Designing a minibinder for ubiquitin-ribosomal protein eL40 fusion protein

The target is the eukaryotic ubiquitin-ribosomal protein eL40 fusion protein.

Target sequence: MHIFVRTLTRTISCSVEPTDTIESIKNEIRDRDGPPGDQQRLLFQGRQLEDSQTVYHYNIQAHNTIHMVLRLNGGVPNRMLDPYLKALAEKYNSKMLICRKCYARNHLKAHNCRKCKSSDLRPKKILDDKRV

Starting binder sequence: PESAEIIEELIIFENYVEQIEYMTKKQLKILLKALQLFLETLENDPNTSRRTIRRVKRNIRKVIRRIKRLQ

Every structure and binding outcome here is a computed prediction, and none comes from an experiment.

1. What happens when the binder changes from T to H at position 41, in its second helix? The modelled interface improves, and this design becomes the current lead. T41 only grazes the target's Y92, K95 and M96, whereas H41 rests against Y92, perhaps because one ring suits another. The binder's K33 also gains contact with target D129.

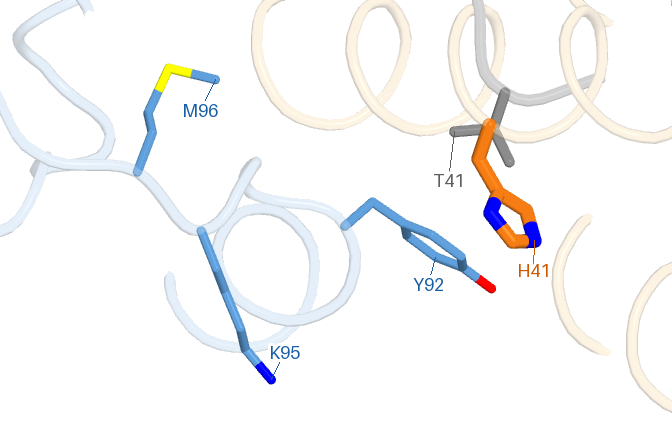
T to H at position 41, with the old side chain in gray, the new one in orange and the target's Y92, K95 and M96 in blue. In every panel, a dashed line is a polar contact in that particular model; the text goes by what most predictions agree on, which may be fewer bonds.

2. How does F to H at position 13, in the first helix, fare? It scores far below the current lead and is dropped. F13 lies against the target's L88, but with H13 the binder cannot be placed reliably. A smaller, polar ring is probably a poor partner for that hydrophobic side chain.

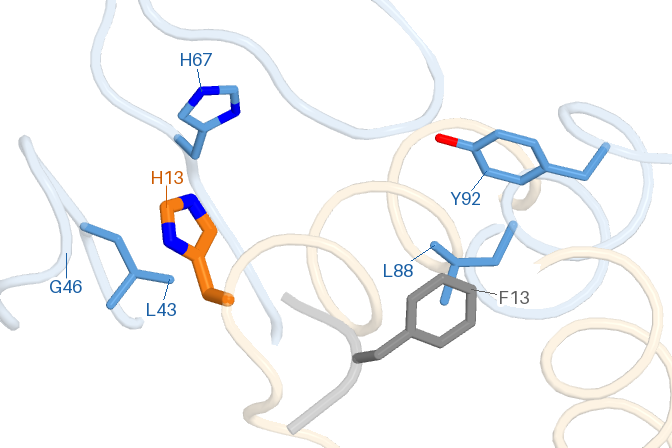
F to H at position 13, overlaid on the earlier design's pose, with target L43, G46, H67, L88 and Y92.

3. What does A to Q at position 34, in the second helix, do? This substitution is predicted to be severely damaging, so A34 stays. Its methyl group sits against the target's L88 and A89, and the variant has no dependable binding pose. A long, polar side chain may simply not fit there.

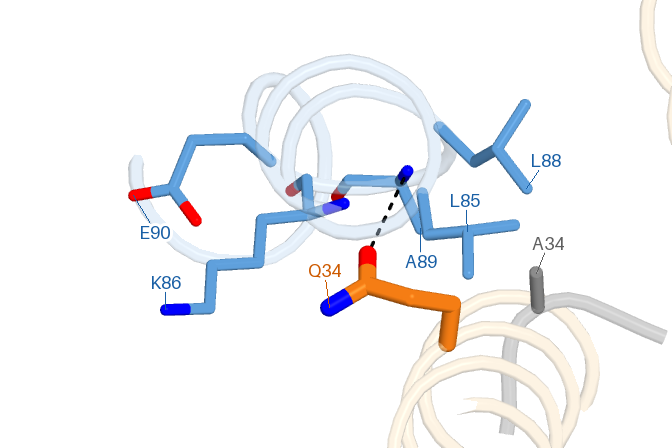
A to Q at position 34, with target L85, K86, L88, A89 and E90.

4. What follows from H to V at position 41? The modelled interface deteriorates, and H41 is kept. V41 still touches target Y92 and adds M96, while the binder's E5 gains a salt bridge to target K95 and its K33 loses target D129. Ring contact with Y92 may be worth more than what a small branched side chain offers.

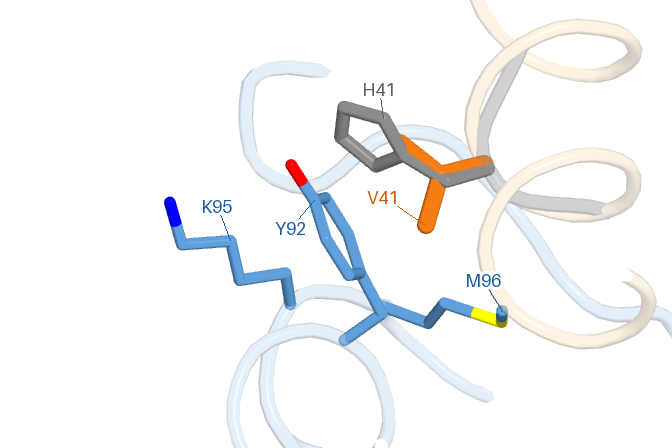
H to V at position 41, with the old binder overlaid on the new pose, beside target Y92, K95 and M96.

5. What is the effect of Y to L at position 16, in the first helix? It is predicted to weaken binding and is set aside. Y16 nestles among the target's V69, L70, L81 and L88 and hydrogen-bonds to the L70 backbone. L16 touches only target Y84, and the binder's Q27 loses its bond to the backbone of target N78. The site seems to need both the ring's reach and its hydroxyl.

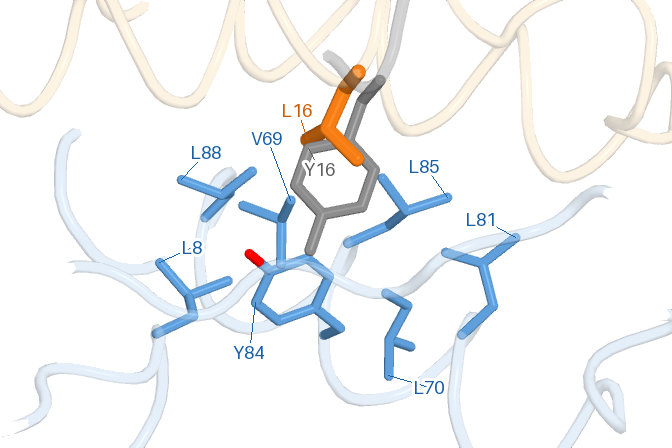
Y to L at position 16, with target L8, V69, L70, L81, Y84, L85 and L88.

6. Where does Y to S at position 22, late in the first helix, leave the design? It scores below the current lead, which keeps Y22. The ring covers the target's L72 and N73, while S22 reaches only L72. The binder's N15 gains a bond to the target's L70 backbone and its Q19 meets target R71, but these apparently cannot replace the lost surface.

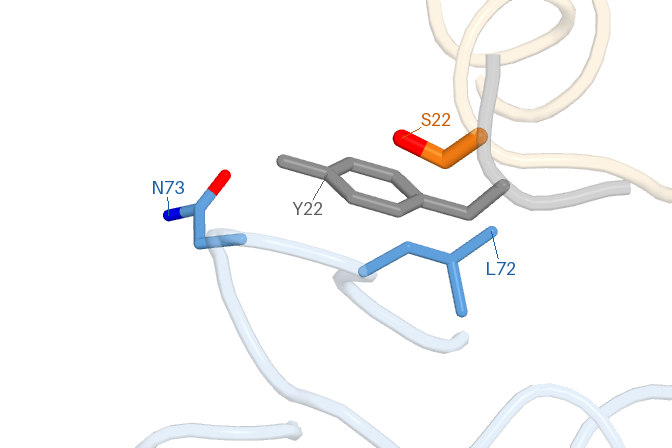
Y to S at position 22, with target L72 and N73.

7. How does the first helix respond to I to M at position 12? The substitution is predicted to be harmful and is not retained. I12 contacts the target's H67 and V69. M12 keeps V69 but trades H67 for L8, and the binder's Y16 loses target L88. A compact, branched side chain may fit this strand surface better than a flexible one.

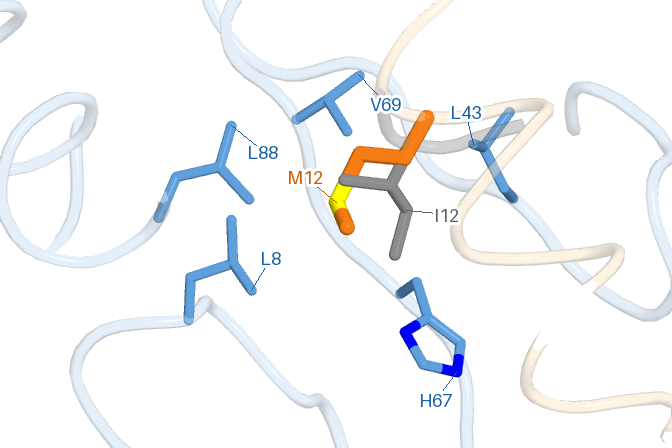
I to M at position 12, with target L8, L43, H67, V69 and L88.

8. What comes of Q to E at position 19, also in the first helix? Binding is predicted to weaken, so Q19 remains. It hydrogen-bonds to the backbone of the target's L70 and L72. E19 still touches L72 and forms a salt bridge with target R41, but loses those bonds, plausibly because a carboxylate cannot donate hydrogen bonds as an amide does. The binder's Y16 and Y22 also lose target L70 and N73, respectively.

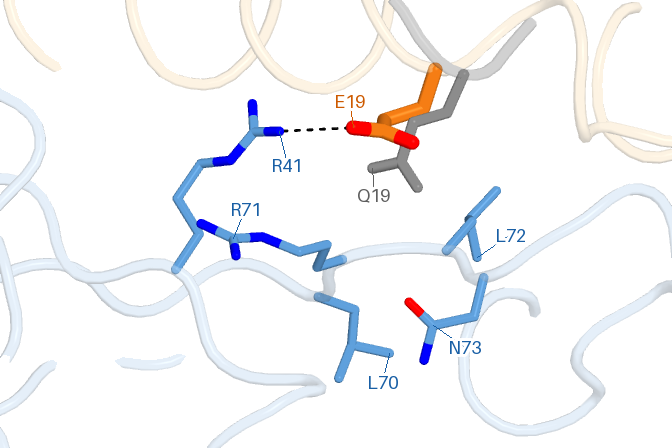
Q to E at position 19, with target R41, L70, R71, L72 and N73.

9. What about E to K at position 18, one residue earlier? This is predicted to be tolerated, with no real gain, and the current lead stands. E18 forms a salt bridge with the target's R41, whereas K18 has no lasting target contact, and the binder's N15 stops packing against R41. That salt bridge appears to contribute little.

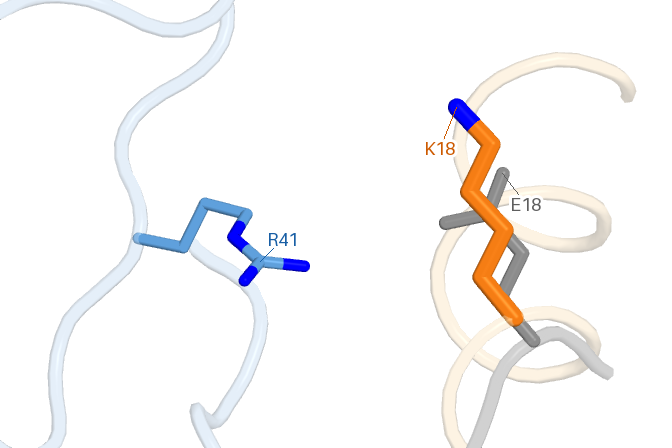
E to K at position 18, with target R41.

10. How does A to L at position 34 turn out? The modelled interface deteriorates sharply, and A34 is kept. L34 still meets the target's L88 and A89, but contacts shift elsewhere. The binder's E9 stops packing against target K91 and Y92, and its Y16 trades target L88 for Y84. Together with round 3, this suggests that bulk, whether polar or hydrophobic, disturbs a close fit.

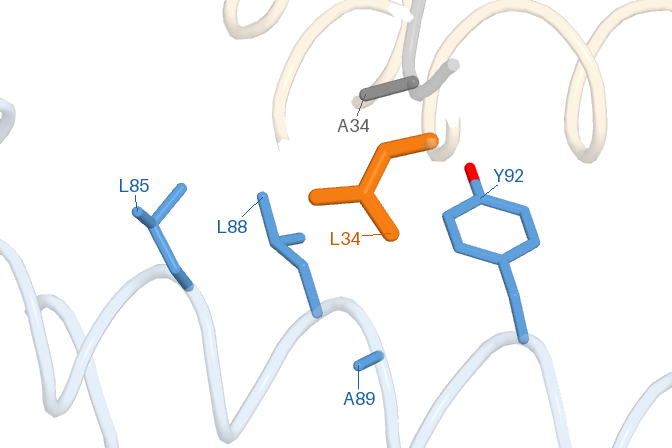
A to L at position 34, with target L85, L88, A89 and Y92.

11. What does Y to P at position 16 bring? It is predicted to be highly damaging and is discarded. Y16 bonds to the target's L70 backbone and packs among the surrounding hydrophobic residues, while P16 leaves the binder's placement uncertain. Proline lacks both ring reach and hydroxyl, and probably distorts the helix too.

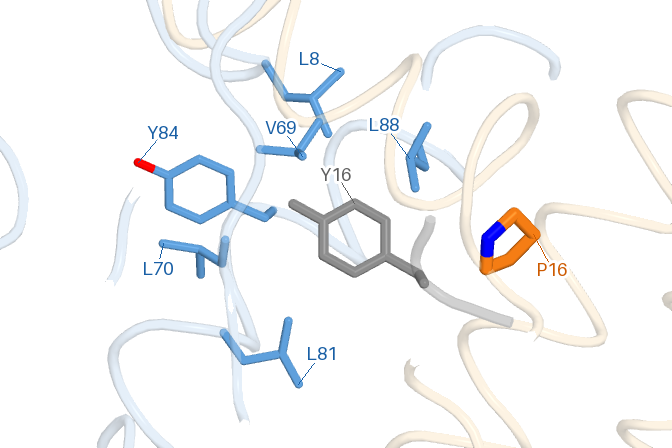
Y to P at position 16, overlaid on the earlier design's pose, with target L8, V69, L70, L81, Y84 and L88.

12. Does K to E at position 29, in the second helix, matter? It is predicted to be harmless, scoring about level with the current lead, which is unchanged. Neither side chain holds a persistent target contact, which probably explains the indifference to charge. Small shifts elsewhere, including a salt bridge from binder E5 to target K95, have no clear net effect.

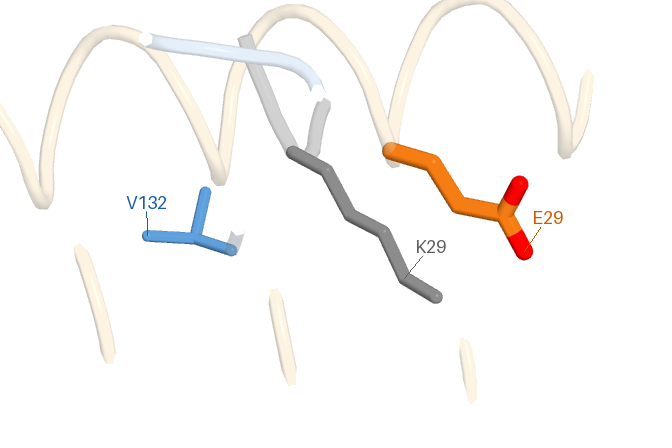
K to E at position 29, with target V132.

13. What results from E to D at position 9, in the first helix? The modelled interface is about as good as before, and E9 stays. Both acids form a salt bridge with the target's K91 and lie against K91 and Y92, and D9 adds a hydrogen bond to Y92. Either length seems able to serve here.

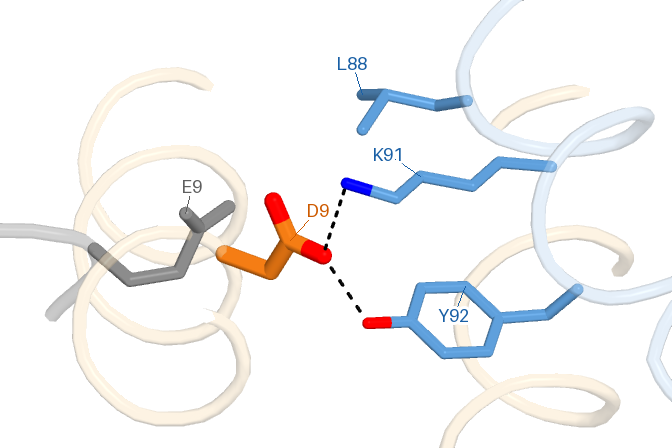
E to D at position 9, with target L88, K91 and Y92.

14. How does N to R at position 15, in the first helix, compare? It scores above the current lead and replaces it, carrying H41 along. N15 hydrogen-bonds to the target's R41 and touches R41 and V69. R15 gives up those contacts and puts a positive charge near the positive R41, while the binder's Y16 loses its packing on target L70. The contacts do not explain the gain.

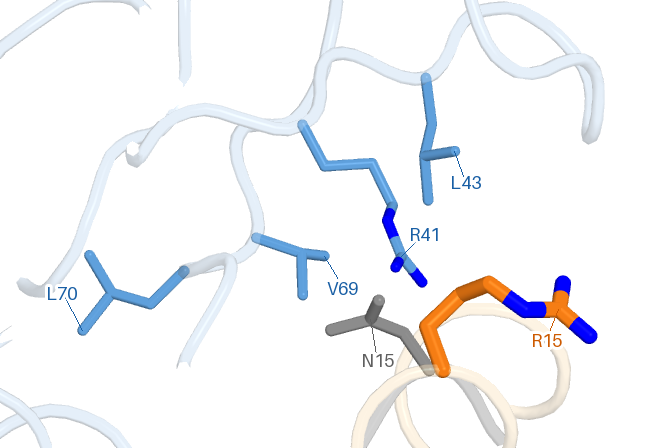
N to R at position 15, with target R41, L43, V69 and L70.

15. What changes with K to R at position 26, early in the second helix? Binding is predicted to strengthen, and R26 joins R15 and H41 in the current lead. K26 scarcely reaches the target's D82, whereas R26 forms a salt bridge with it. The charge is the same, so the longer reach and broader charged tip are the likely cause.

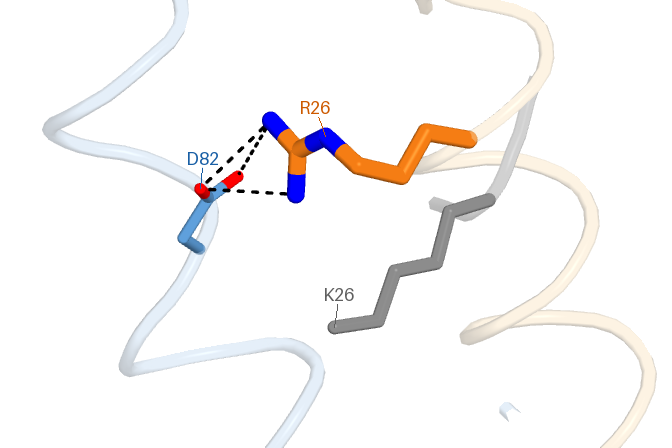
K to R at position 26, with target D82.

16. What is the consequence of L to R at position 31, in the second helix? The substitution is predicted to be very harmful, and L31 is retained. It rests on the target's L85, and with R31 no trustworthy pose emerges. Forcing a charge into this hydrophobic contact is probably costly.

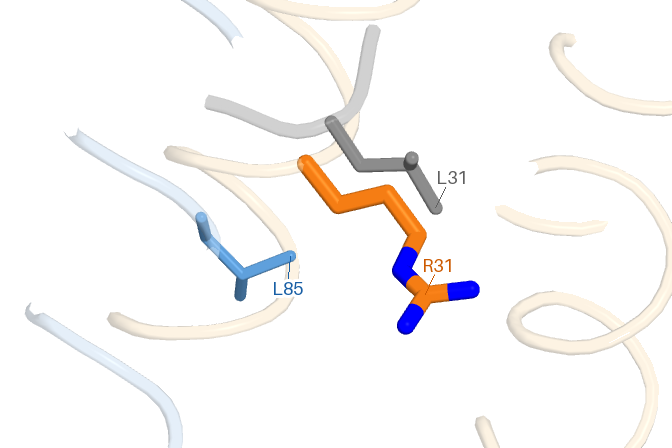
L to R at position 31, with target L85.

The best design overall comes from round 15 and combines T to H at position 41, N to R at position 15 and K to R at position 26. It scores far above the starting binder, and its interface is predicted with confidence.

Final binder sequence: PESAEIIEELIIFERYVEQIEYMTKRQLKILLKALQLFLEHLENDPNTSRRTIRRVKRNIRKVIRRIKRLQ

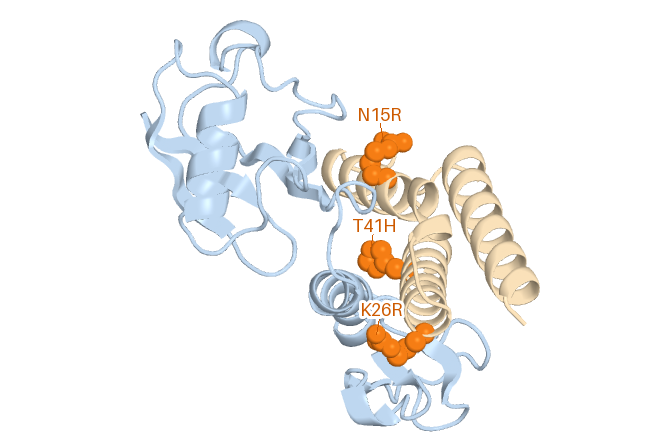
The whole final complex, with the target in pale blue, the binder in pale orange and the side chains that differ from the start as orange spheres.

What does this target want from a binder? The predictions favor hydrophobic partners for its L85, L88 and A89: F at binder position 13, L at 31 and a small A at 34. Along the target's stretch from H67 to N73, they favor a branched I at 12, Y at 16 and 22, and Q at 19, with Y16 and Q19 bonding to the target's backbone.

Around this core, the predictions favor H at binder position 41 against target Y92, and R at 26 paired with target D82. They also favor R at 15, which packs against target R41 and V69 in the final model, although the reason for its benefit remains unclear. Either acid serves at binder position 9, and charge reversal is tolerated at 18 or 29. The changes they disfavor are polar or charged replacements at 13 and 31, extra bulk at 34, loss of the ring at 16 or 22, and giving up the backbone bonds at 19 for a salt bridge.